The binder covers a strand and several neighbouring loops of the target, a lipoyl-binding domain-containing protein from Bacteroidales. This surface offers backbone hydrogen-bonding groups among methionine, aromatic and basic side chains.

Target sequence: MIHPKLDDKNVTAFIPGTIIDVKVKPGQEVKQGDVMVILDAMKMYNRLIAPSSGKVKEVNVKPGDRVSKGFLIVSIE

Starting minibinder, 68 residues: DNYLLAEFSIDGILLALWIDKDGNEWLQYGNIEMRITPEAPPEMREKVERLKKSDMPVEEFLRFLEAQ

Modelled complex:
């Protein structure tokens, strides 16, 4: 199975789940560690944080979306 | 403000278990932070306890996590 690889720009779903909240939008500046998306998986809230500082390039989800393992949720440029 | 319980680096990716200032327990794997709650699956809670006590190889824990 896939281990998350070191990636400073692409934030993917590690576990399948449902998007609860999206806290960023394209063009937004973020700092490493900022919470960008909340995902409900395995009855736990999963906070997807910014792996690096930069500007959000793509946001590919909205609240209510179901995502599969490996789906690209947010990218940073 | 946080209290680190365990920390590992696997192929440059952080795996960490910590307690925040409000007492919530978190499992971090790379850029994913998972709050471990009483409603979490019992097997998840058991494996987390074993990891905290160094009773389980980290590679075995990762295989479990990835299979979820």

All structures here are predicted, and the binding outcomes are calculated from them rather than measured.

At the start, binder Asn31, Glu33 and Arg35, in and just before the fourth strand, pair backbone to backbone with target Ile49, Arg47 and Tyr45, respectively. Each variant mutates the template, the best binder so far, and is compared with it.

The first variant changes Tyr29 to Leu, Glu33 to Arg and Leu65 to Arg. Tyr29 hydrogen-bonds to target His3 and touches Pro4 and Phe14, Glu33 forms a salt bridge with target Arg47 and touches Ile49, and Leu65 rests on target Phe14. The calculation strongly disfavors the variant. No reliable binding arrangement emerges, plausibly because one new arginine faces a positive charge and the other a nonpolar ring.

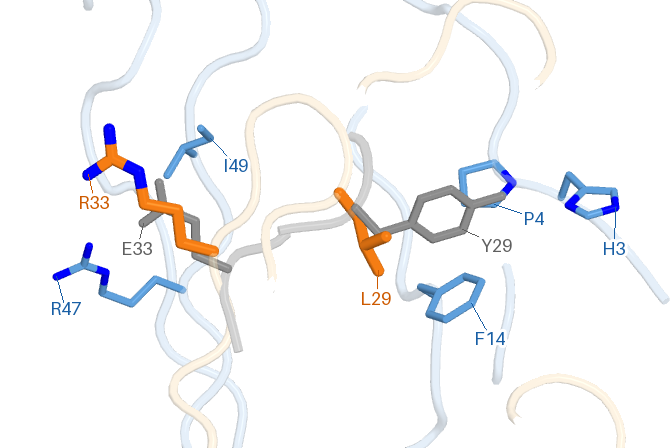
Glu33 to Arg and Tyr29 to Leu are overlaid on the template's pose, with old side chains gray, new ones orange, and target residues, including Phe14 and Arg47, blue. Each close-up shows one of several predicted models, with close polar atoms joined by dashes; the text follows the consensus of the predictions, so the two can differ.

Glu33 to Pro and Arg35 to Glu alter the residues paired with target Arg47 and Tyr45. This is expected to be a much weaker binder, and its placement is uncertain. Proline lacks a backbone amide hydrogen, so it probably interrupts the pairing as well as removing the salt bridge.

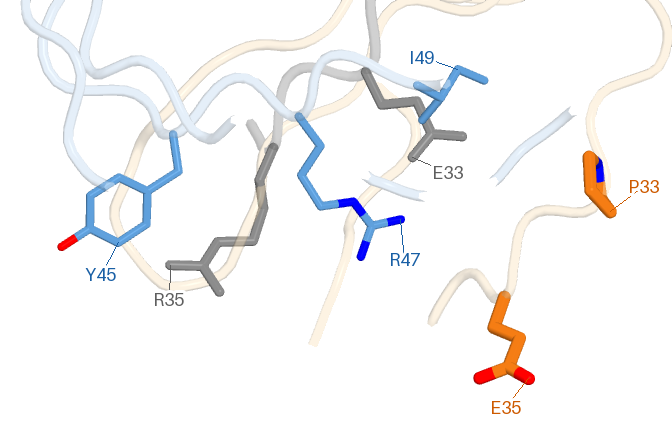
Glu33 to Pro and Arg35 to Glu are overlaid on the template's pose beside target Tyr45, Arg47 and Ile49.

Tyr29 to Gln replaces the third-strand ring lying against target Pro4 and Phe14, while Arg35 to Lys changes the partner of target Tyr45. Together they are predicted to weaken binding. The complex is not reliably modelled, but glutamine may cover that nonpolar patch less well.

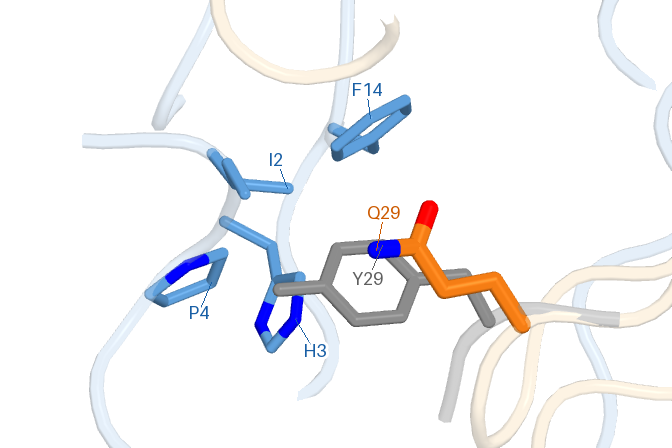
Tyr29 to Gln is shown with target His3, Pro4 and Phe14.

Next come Trp26 to Gln, Ala40 to Arg and binder Met44 to Leu. Trp26 lies against target Arg47, Ala40 against target Met44, and the binder's methionine against target Met42 and Met44. Predicted binding is far weaker, with no dependable pose. Losing the indole or crowding the target methionines with a charged group could be responsible.

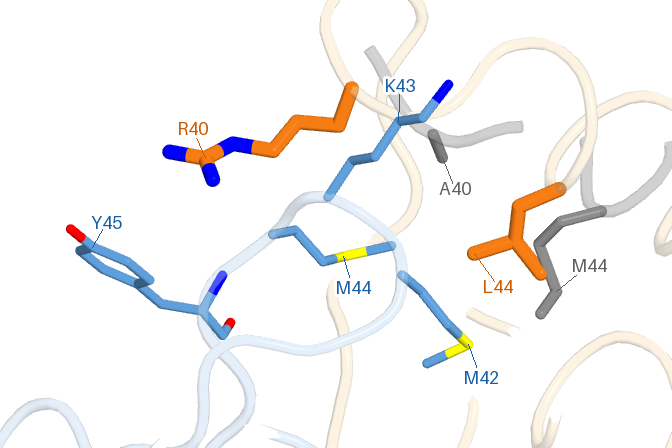
Ala40 to Arg and binder Met44 to Leu appear near target Met42 and Met44.

Glu49 to Ser, in the first helix, and Ser54 to Gly, in a loop, involve residues with no lasting target contact. The calculation favors the pair, and this variant becomes the template. Neither new residue engages the target, although binder Trp26 and Arg35 now pack against target Tyr45. The benefit may be indirect, through a small adjustment of the fold.

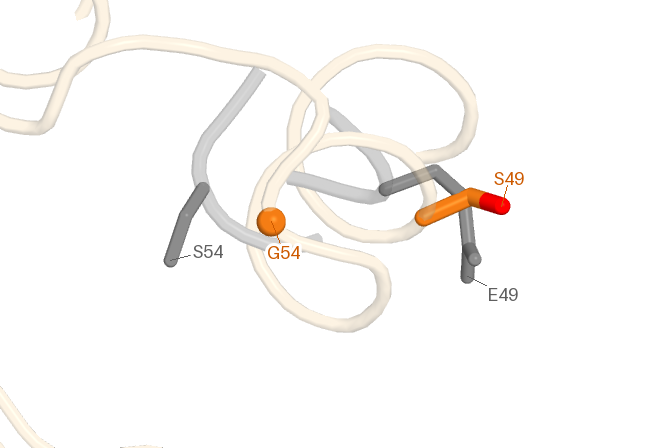
Glu49 to Ser and Ser54 to Gly are shown with no target residue close enough to draw.

In the first two strands, Ile10 to Val shortens a side chain touching target His3, and Trp18 to Phe shrinks one that grazes target Arg47. The result is expected to be a stronger binder, so both mutations are carried forward. Neither replacement keeps a steady contact with the target, which leaves the gain unexplained.

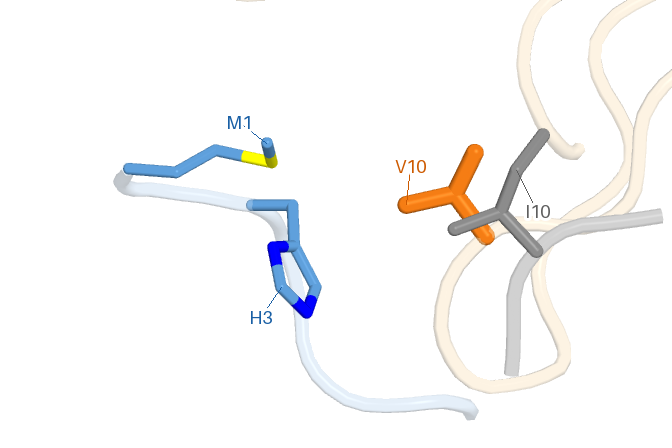
Ile10 to Val is shown near target Met1 and His3.

Ser9 to Phe, at a position outside the interface, accompanies Ile32 to Val, where isoleucine touches target Phe14, Asn46 and Leu48. Predicted binding is essentially unchanged, and the template stays as it is. Phe9 finds no partner and Val32 retains only target Leu48, suggesting that isoleucine's extra reach is dispensable.

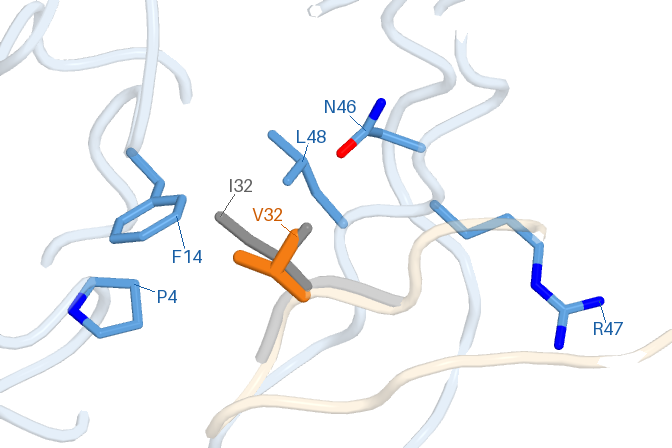
Ile32 to Val appears among target Phe14, Asn46 and Leu48.

Glu33 to Asn changes the salt-bridge partner of target Arg47, and Pro41 to Gln changes a loop residue resting on target Met44. This combination is heavily disfavored by the calculation and cannot be placed with confidence. Neutral asparagine cannot form the ion pair, and glutamine may loosen the loop.

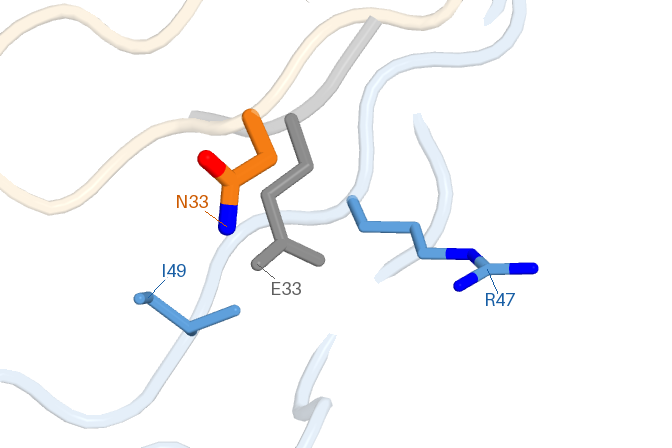
Glu33 to Asn is shown opposite target Arg47 and Ile49.

Another variant combines Met34 to Ser, Arg35 to Lys and Ala40 to Glu. Met34 touches target Met44 and Asn46, Arg35 pairs with target Tyr45, and Ala40 touches target Met44. The mutations are predicted to weaken binding greatly. The binder shifts: Ser34 still touches target Met44 and hydrogen-bonds to Asn46, but Lys35 loses the backbone pairing, Glu40 has no stable contact, and Trp26 leaves target Tyr45. More polar side chains probably suit the area around target Met44 poorly.

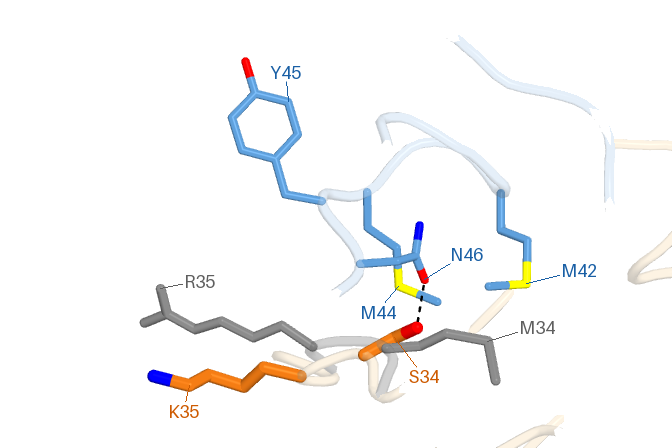
Met34 to Ser and Arg35 to Lys appear beside target Met44, Tyr45 and Asn46.

Ile13 to Thr affects a second-strand contact with target His3 and Pro4. It comes with Glu66 to Asp in the second helix, where glutamate touches target Phe14 and forms a salt bridge with Lys69. A weaker binder is expected. Asp66 keeps the salt bridge but leaves target Phe14, and Thr13 disengages, so reduced packing is a likelier cause than charge.

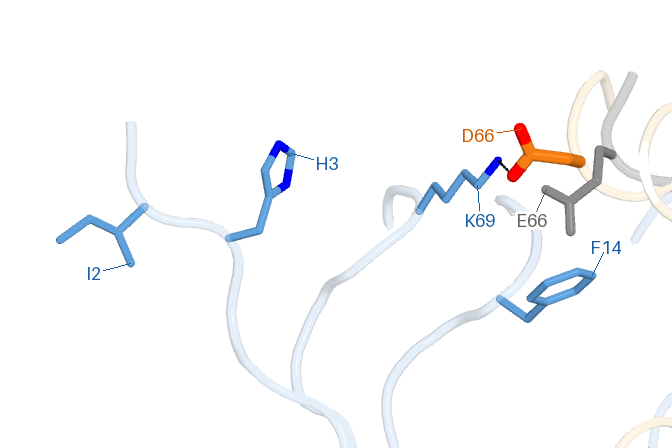
Glu66 to Asp is shown with target Phe14 and Lys69.

Ile32 to Val returns, now with Val58 to Pro and Leu62 to Val in the second helix. Ile32 touches target Phe14, Asn46 and Leu48, Leu62 touches target Met1, and Val58 has no regular partner. The set is predicted to strengthen binding and enters the template. Val32 again keeps only target Leu48, Pro58 and Val62 make no steady contact, and binder Pro41 gains target Met42. Elsewhere, Ile13 leaves target His3 and Tyr29 leaves target Pro4. Since the earlier Val32 variant is neutral, the helix mutations may help the binder settle, though neither is tested alone.

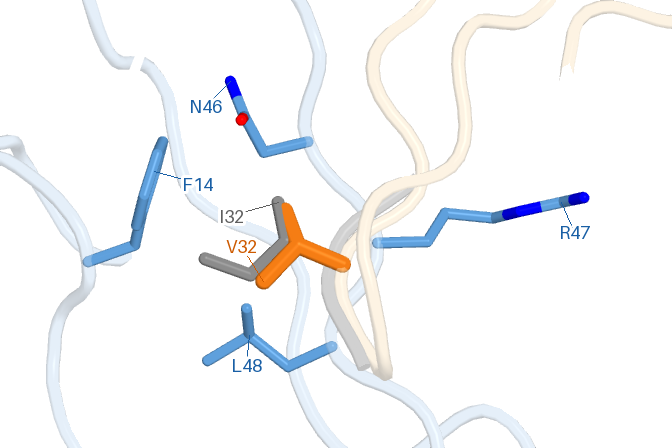
Ile32 to Val is drawn with target Phe14, Asn46 and Leu48.

Gly30 to Asn alters a loop residue that brushes target Ile49, and Glu33 to Lys reverses the charge facing target Arg47. The variant is disfavored by the calculation. Asn30 makes no lasting contact, Lys33 keeps its backbone bond without the salt bridge, and binder Trp26 and Arg35 lose target Tyr45. Removing the ion pair may unsettle the neighbouring strand pairing.

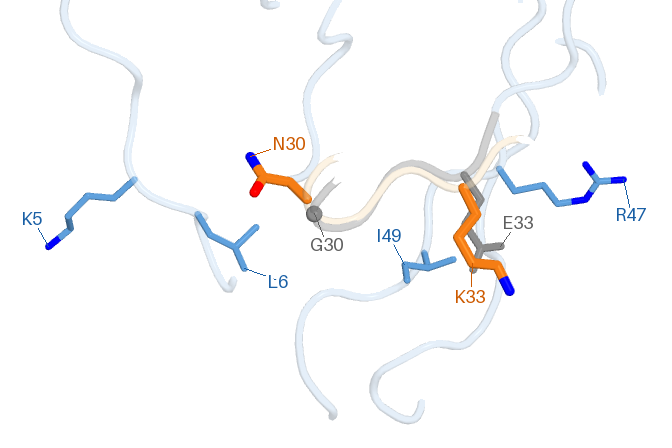
Glu33 to Lys and Gly30 to Asn appear near target Arg47 and Ile49.

Glu33 to Asp and Glu66 to Asp shorten the acids at target Arg47 and at target Phe14 and Lys69, while binder Met44 to Arg replaces a contact with target Met42 and Met44. Binding is predicted to weaken sharply, and no trustworthy pose results. Aspartate may have too little reach, or arginine may be too polar for the methionine patch.

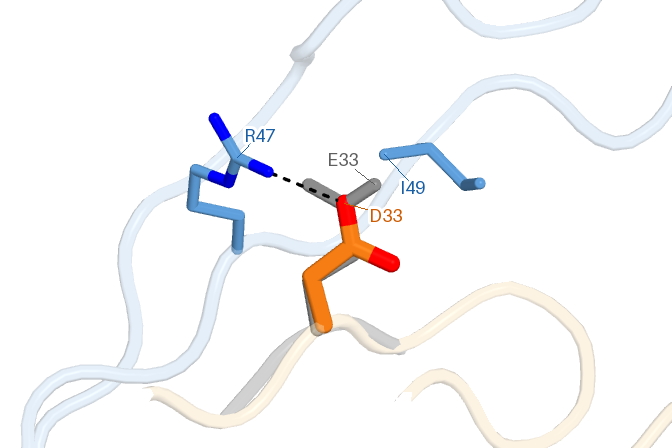
Glu33 to Asp is shown with target Arg47 and Ile49.

Leu65 to Tyr and Glu66 to Asp change adjacent helix residues that both lean on target Phe14. The calculation strongly disfavors them. Tyr65 touches target Met42 instead, Asp66 keeps only the backbone hydrogen bond with target Lys69, and binder Pro41 loses target Met42. Uncovering the target's Phe14 ring is a plausible cost.

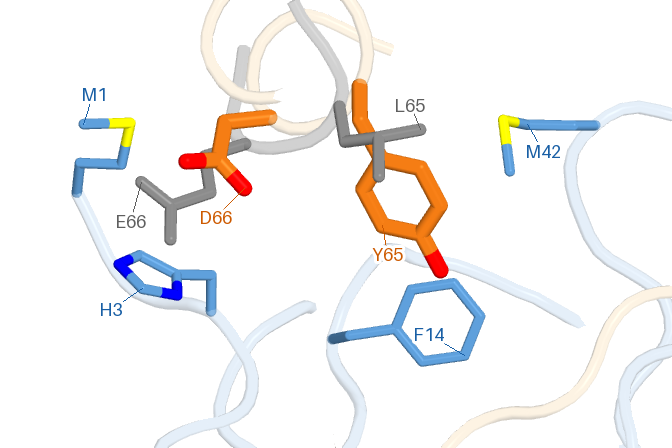
Leu65 to Tyr and Glu66 to Asp appear with target Phe14 and Met42.

Asn31 to Phe, Glu33 to Ala and Arg35 to Glu span the residues paired with target Ile49, Arg47 and Tyr45; the Asn31 side chain also bonds to the Ile49 backbone. This variant is expected to be a far weaker binder. Backbone pairing survives at binder positions 31 and 33, but the side-chain hydrogen bond, the salt bridge and the pairing with target Tyr45 disappear. The strand appears to need support from its side chains.

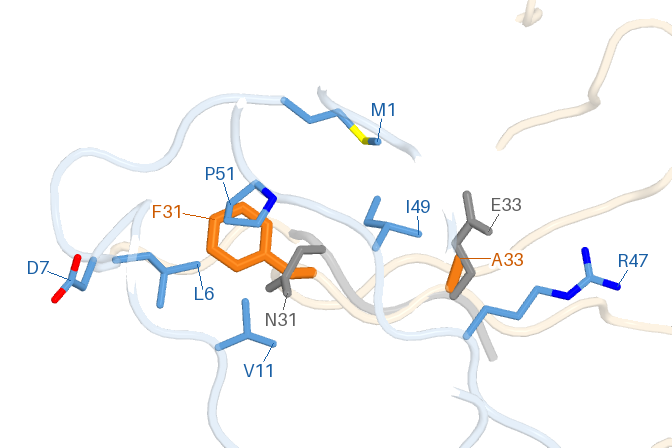
Asn31 to Phe and Glu33 to Ala are shown beside target Arg47, Ile49 and Pro51.

Gln28 to Leu, where glutamine skims target Ile49, is combined with Glu33 to Trp at the salt bridge to target Arg47. Much weaker binding is predicted. Leu28 remains peripheral, Trp33 lies against target Arg47 and keeps the backbone bond, and binder Arg35 loses its bond to target Tyr45. Aromatic packing seems a poor substitute for the charge pair.

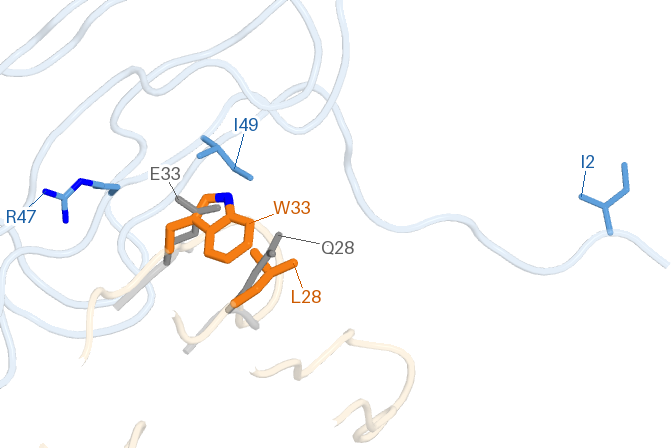
Glu33 to Trp and Gln28 to Leu are drawn with target Arg47 and Ile49.

The best design overall carries Ile10 to Val, Trp18 to Phe, Ile32 to Val, Glu49 to Ser, Ser54 to Gly, Val58 to Pro and Leu62 to Val. It is expected to be a much stronger binder than the starting design, and its interface is modelled with confidence.

Final sequence: DNYLLAEFSVDGILLALFIDKDGNEWLQYGNVEMRITPEAPPEMREKVSRLKKGDMPPEEFVRFLEAQ

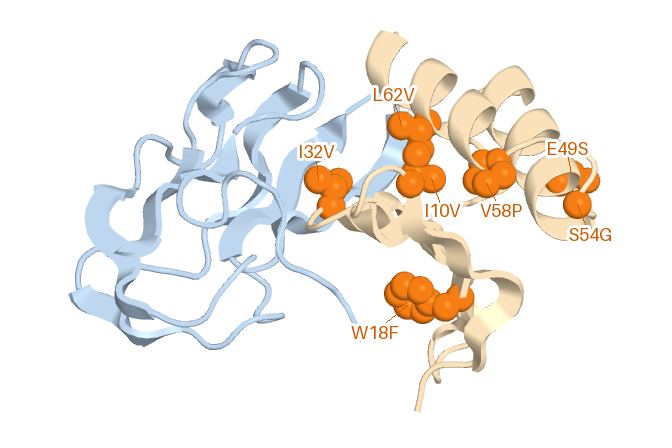
The final complex shows the target in pale blue and the binder in pale orange, with side chains that differ from the start as orange spheres.

Against this target, the predictions favor a binder strand paired with target Tyr45, Arg47 and Ile49. Binder Asn31 adds a side-chain hydrogen bond, Glu33 supplies a long acidic partner for target Arg47, and Arg35 and aromatic Trp26 cover target Tyr45. Every variant replacing Glu33 or Arg35 is disfavored, although each includes other mutations.

The calculations also favor packing on either side of that strand. Binder Tyr29, Leu65 and Glu66 cover target Phe14, Ile13 meets target Lys5, and valine suffices at position 32 against target Leu48. Nonpolar binder Met34, Ala40, Pro41 and Met44 cover the patch formed by target Met42 and Met44. The predicted gains come from variants that mostly change peripheral or noncontacting positions. The changes to avoid, as far as these combined mutations show, are proline in the paired strand, loss or shortening of the two interface glutamates, and new polar or charged groups against the target's phenylalanine and methionine patches.